The target is a bacterial protein with a HigA2-like helix-turn-helix domain, and the sequence used may be only one domain of it. The site combines an N-terminal loop and the helical stretch after it with later helical segments and a short loop, where nonpolar side chains lie among arginines.

Target sequence: MEKIETFNTSWDAIADSPAEAANLQARAELMLLITKIIRNNAWKQADAATHCGVTQPRINDLLRGRVSKFSLDALVNIISALGHRVHFDVRKIAAQAA

Starting minibinder, 86 residues: MEELPVVEDELGYRVILKYDSEKNELYLYVKEGPEIKHVLKSGAKNPEQMVKEIAKEFFVEKDDVPIEIKVLIQKALDEVIKELNQ

All structures are computed, and every binding outcome is a prediction drawn from them, not a measurement. Each step makes one substitution in the working design, the best binder so far.

## Step 1: Asp78 to Gln

Set against the starting binder, the Asp78 to Gln variant is indistinguishable in predicted binding. Asp78, in the binder's second helix, hydrogen-bonds to the backbone and side chain of target Ser10. Glutamine instead bonds to target Thr6 and rests against Thr9, while binder Gln74 loses its backbone bond to Ser10. The new contacts may offset the lost ones. Aspartate stays.

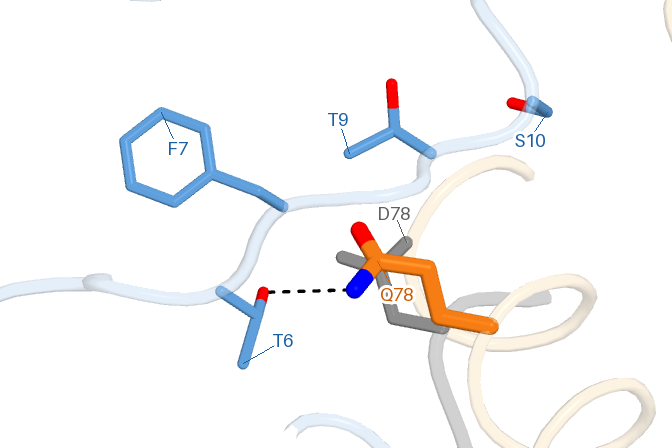
Asp78 to Gln, with the old side chain gray, the new one orange, and target Thr6, Phe7, Thr9 and Ser10 blue. Throughout, dashed lines are the polar contacts of just the one model drawn; the discussion ignores those that don't recur across predictions.

## Step 2: Tyr29 to Phe

Modelling places Tyr29 to Phe level with the working design. Neither ring, on the binder's third strand, makes steady contact with the target. Some contacts with target Ser10 lapse elsewhere at no evident cost, and tyrosine is retained.

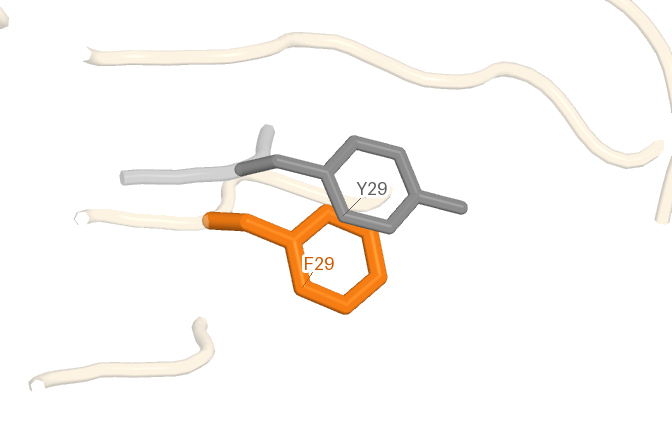
Tyr29 to Phe, with no target residue near enough to draw.

## Step 3: Ile67 to Lys

The Ile67 to Lys variant shows poorer predicted binding and is discarded. Ile67, in the second helix, nestles against target Ala28, Met31, Leu32, Thr35 and Gly65. The variant cannot be placed reliably, so its contacts are unknown, but burying a charge in this largely nonpolar patch is probably costly.

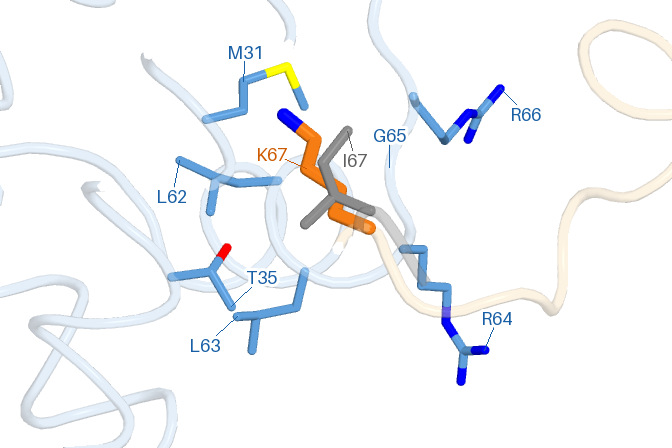
Ile67 to Lys, laid onto the earlier design's pose, near target Met31, Thr35 and Leu62 through Arg66.

## Step 4: Gln49 to Asn

Introducing Gln49 to Asn leaves the expected affinity unchanged. Gln49, in the first helix, only grazes target Glu5, and the shorter asparagine has no lasting contact. Little seems to be at stake, and glutamine stays.

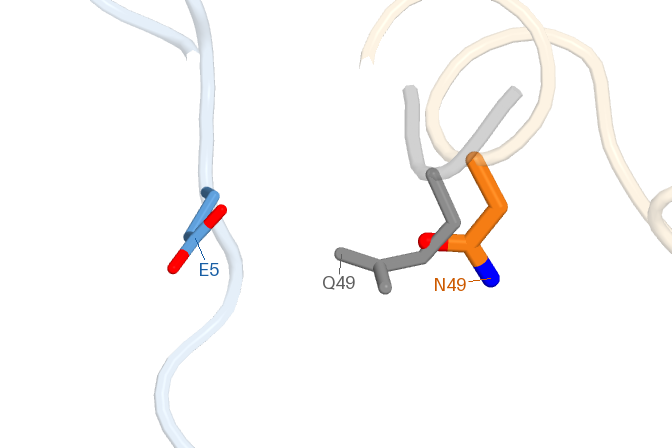
Gln49 to Asn beside target Glu5.

## Step 5: Ile67 to Ala

The Ile67 to Ala variant is predicted to bind less tightly than the working design, so isoleucine remains. No dependable bound arrangement emerges. Alanine's methyl group presumably cannot fill the space beside target Met31 and Leu32, which suggests that the position needs bulk as well as nonpolar character.

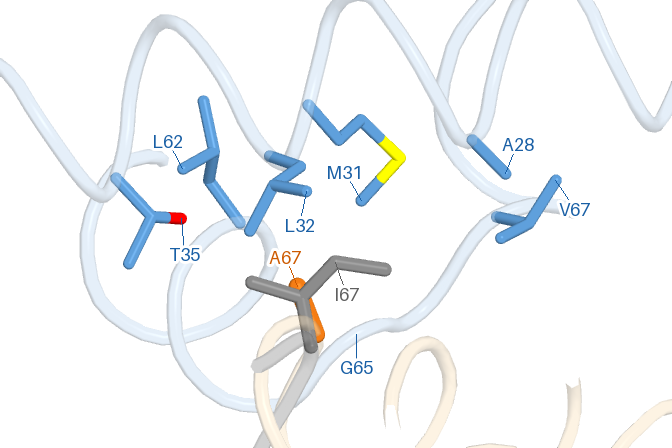
Ile67 to Ala among target Ala28, Met31, Leu32, Thr35 and Gly65.

## Step 6: Lys52 to Val

Lys52 to Val is neutral for computed binding and is not adopted. From the first helix, lysine lies against target Phe7 and Ala13, whereas valine keeps only Phe7. Binder Gln74 also loses its hydrogen bond to target Trp11, but new contacts elsewhere with target Ile14, Arg39 and Leu63 may compensate.

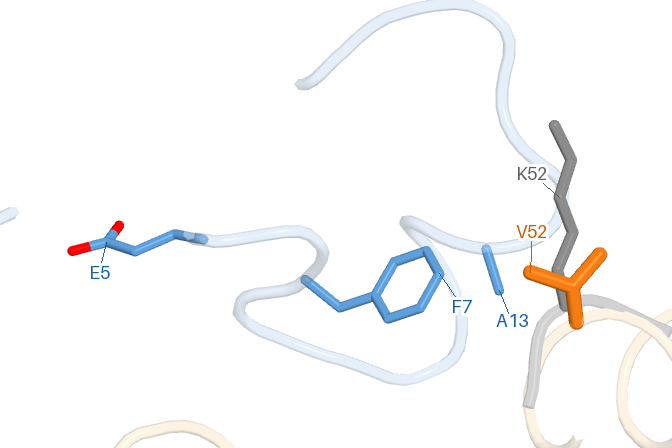
Lys52 to Val with target Glu5, Phe7 and Ala13.

## Step 7: Asn85 to Ile

Compared with the working design, the Asn85 to Ile variant has equivalent predicted binding. Near the end of the second helix, a hydrogen bond to the backbone of target Phe7 gives way to packing against Thr6. The exchange appears even, and asparagine is kept.

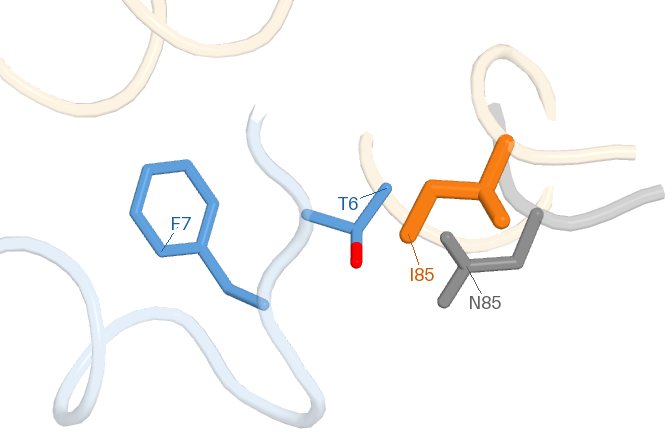
Asn85 to Ile beside target Thr6 and Phe7.

## Step 8: Lys45 to His

The prediction ranks Lys45 to His alongside the working design, which stays as it is. Neither side chain engages the target steadily from this binder loop. The hydrogen bond from binder Gln74 to target Trp11 again disappears without apparent penalty.

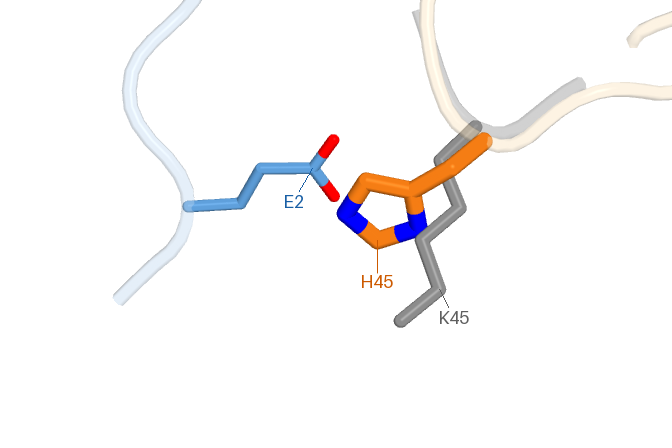
Lys45 to His near target Glu2.

## Step 9: Gln74 to Ser

The Gln74 to Ser variant shows better predicted binding and becomes the working design. Glutamine, midway along the second helix, makes a backbone hydrogen bond to target Ser10 and both bonds to and leans on Trp11. Serine keeps those bonds, gives up the packing and adds a bond to Ser10, while binder Val71 now reaches target Ala28. A smaller polar side chain may let the helix settle closer.

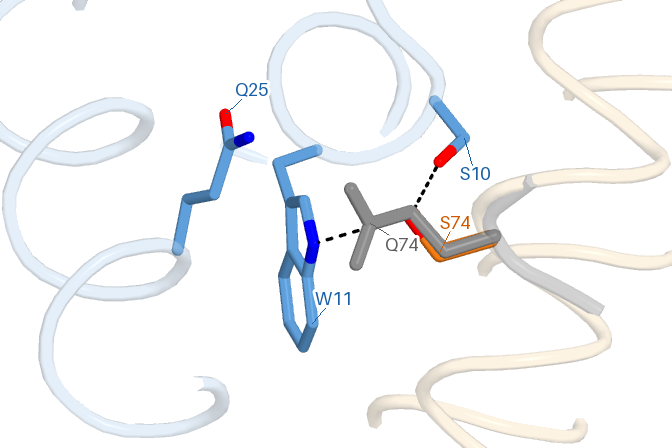
Gln74 to Ser with target Ser10, Trp11 and Gln25.

## Step 10: Leu84 to Thr

Introducing Leu84 to Thr does not shift the modelled affinity, and leucine stays. Neither residue holds a contact with the target from this position late in the second helix. Binder Asp78 and Ile81 lose packing against target Thr9 and Ser10, respectively, which seems tolerable.

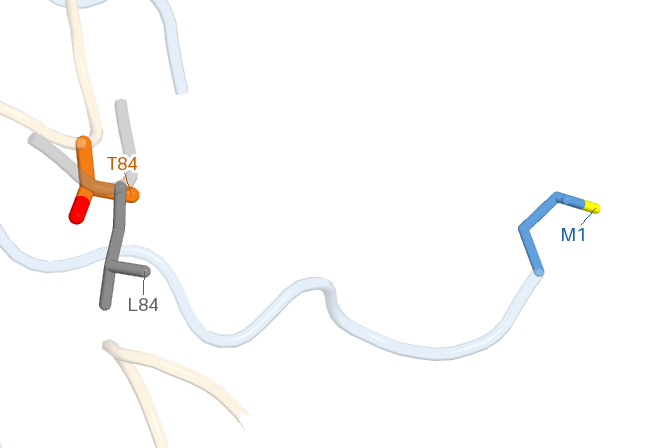
Leu84 to Thr near target Met1.

## Step 11: Ile67 to Val

The Ile67 to Val variant is expected to bind about as tightly as the working design. Valine still meets target Ala28, Met31, Leu32 and Thr35, though no longer Gly65. Unlike lysine or alanine, a branched nonpolar side chain apparently covers enough of this patch. With no gain, isoleucine is retained.

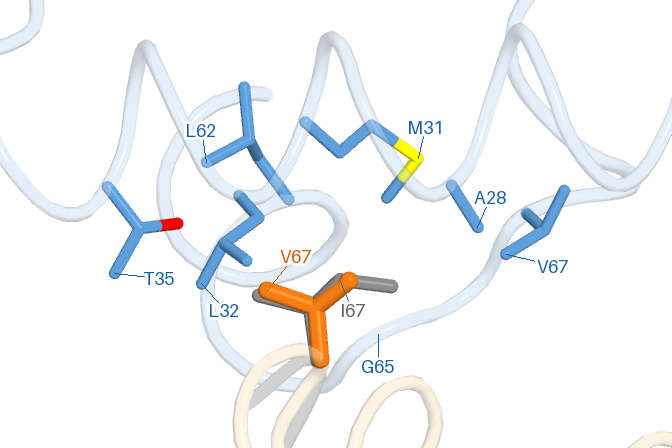
Ile67 to Val among target Ala28, Met31, Leu32, Thr35 and Gly65.

## Step 12: Glu48 to Tyr

Glu48 to Tyr greatly helps predicted binding and is carried forward. In the working design, this first-helix glutamate merely brushes target Ile4, Glu5 and Phe7. Tyrosine packs against Ile4, Thr6 and Phe7, and its broad ring probably suits the nonpolar surfaces of this loop better than a carboxylate does.

Elsewhere, binder Val51 gains contact with target Phe7, and binder Ile81 with target Asn8. Binder Ser74 trades its side-chain hydrogen bonds to target Ser10 and Trp11 for packing against Trp11.

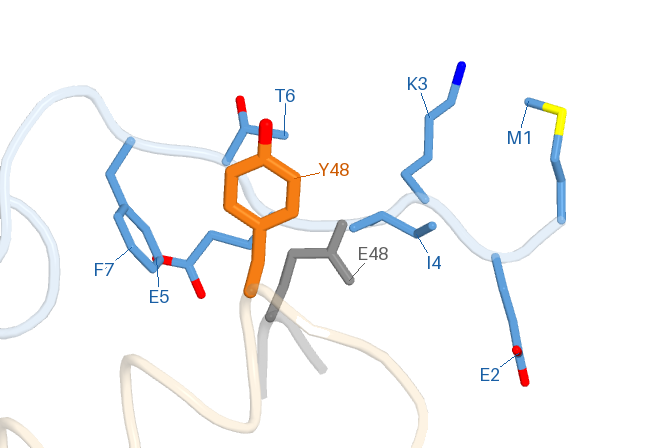
Glu48 to Tyr alongside target Met1 through Phe7.

## Step 13: Asp78 to Ala

Set against the working design, the Asp78 to Ala variant is far inferior in predicted binding and is rejected. Aspartate touches target Thr9 and hydrogen-bonds to Ser10, whereas alanine scarcely reaches Ser10. Binder Ser74 regains its side-chain bonds but loses its packing, and binder Asp63 loses a backbone bond to target Arg66. Since glutamine is tolerated, albeit in the starting design, the likely need is for a side chain that can reach and hydrogen-bond to this segment.

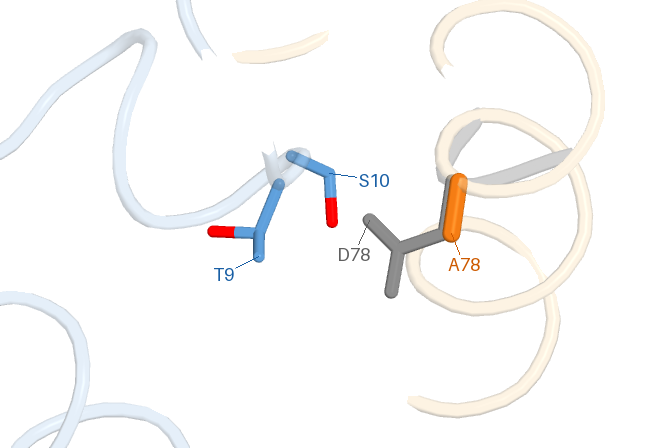
Asp78 to Ala beside target Thr9 and Ser10.

## Step 14: Pro66 to Leu

Modelling places Pro66 to Leu above the working design, and it is adopted. In the loop before the second helix, proline skims target Leu63, and leucine touches Leu63 and Arg64 just as lightly. Binder Asp63 stops packing against target Arg66. These contacts do not explain the gain.

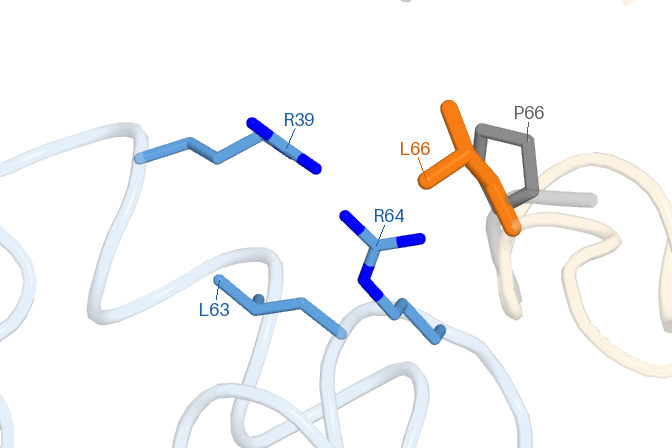
Pro66 to Leu with target Arg39, Leu63 and Arg64.

## Step 15: Val60 to Ile

The Val60 to Ile variant shows unchanged computed binding. Both residues rest on target Ile14 from the first helix. The extra carbon finds no new partner, while binder Phe59 loses contact with Ile14 and binder Glu68 with target Thr35. Valine stays.

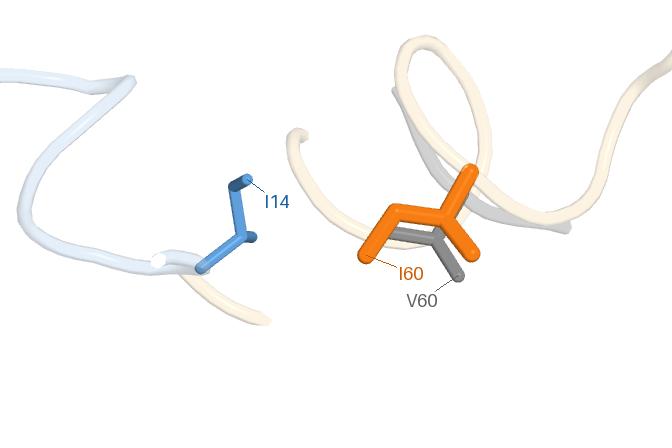
Val60 to Ile beside target Ile14.

## Step 16: Val71 to His

Introducing Val71 to His decreases the predicted affinity, so valine remains. From the second helix, valine meets target Ala28 and Leu32, but histidine retains only Leu32. Binder Ser74 also loses its packing against target Trp11 and swaps its backbone bond to Ser10 for a side-chain bond. The larger, more polar ring probably fits this nonpolar surface poorly.

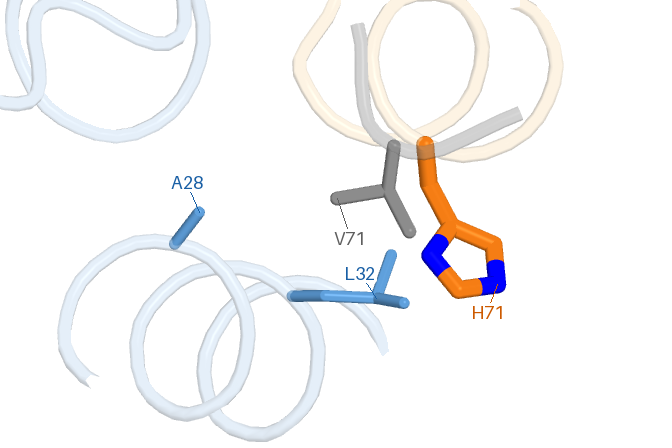
Val71 to His with target Ala28 and Leu32.

## What the predictions favor

The best design carries Gln74 to Ser, Glu48 to Tyr and Pro66 to Leu. Its interface is confidently modelled, and its predicted binding is far better than that of the starting binder.

Final sequence: MEELPVVEDELGYRVILKYDSEKNELYLYVKEGPEIKHVLKSGAKNPYQMVKEIAKEFFVEKDDVLIEIKVLISKALDEVIKELNQ

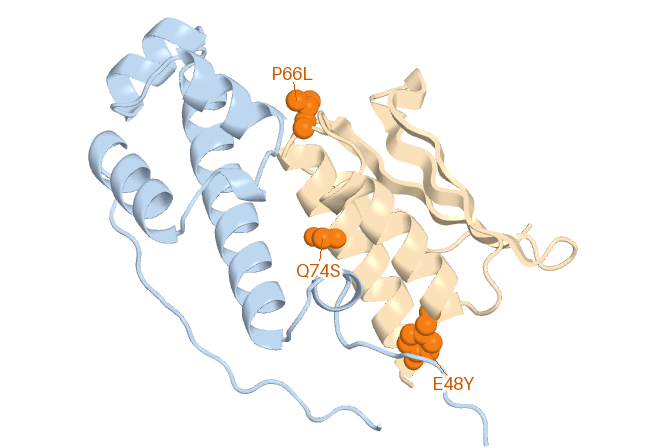
The final complex, with the target pale blue, the binder pale orange and the side chains that differ from the start as orange spheres.

The predictions favor a binder that covers the target's nonpolar surfaces while hydrogen-bonding around target Ser10. Tyrosine at binder position 48 suits target Ile4 and Phe7, with binder Val51, Lys52 and Ile81 also meeting Phe7. Binder Phe59 and Val60 cover target Ile14. The patch around target Ala28 and Leu32 favors branched nonpolar side chains: isoleucine or valine at binder position 67, and valine at 71.

Near target Ser10 and Trp11, the preferred binder residues are a small serine at 74 and a hydrogen-bonding side chain such as aspartate at 78. Leucine is favored over proline at 66 for reasons that remain unclear. Binder Glu10, Asp63 and Glu68 form salt bridges with target Lys36, Arg66 and Arg39, respectively, although no step tests their worth.

The predictions argue against lysine or alanine at 67, histidine at 71 and especially alanine at 78. The substitutions tried at positions with no steady target contact leave predicted binding about where it was.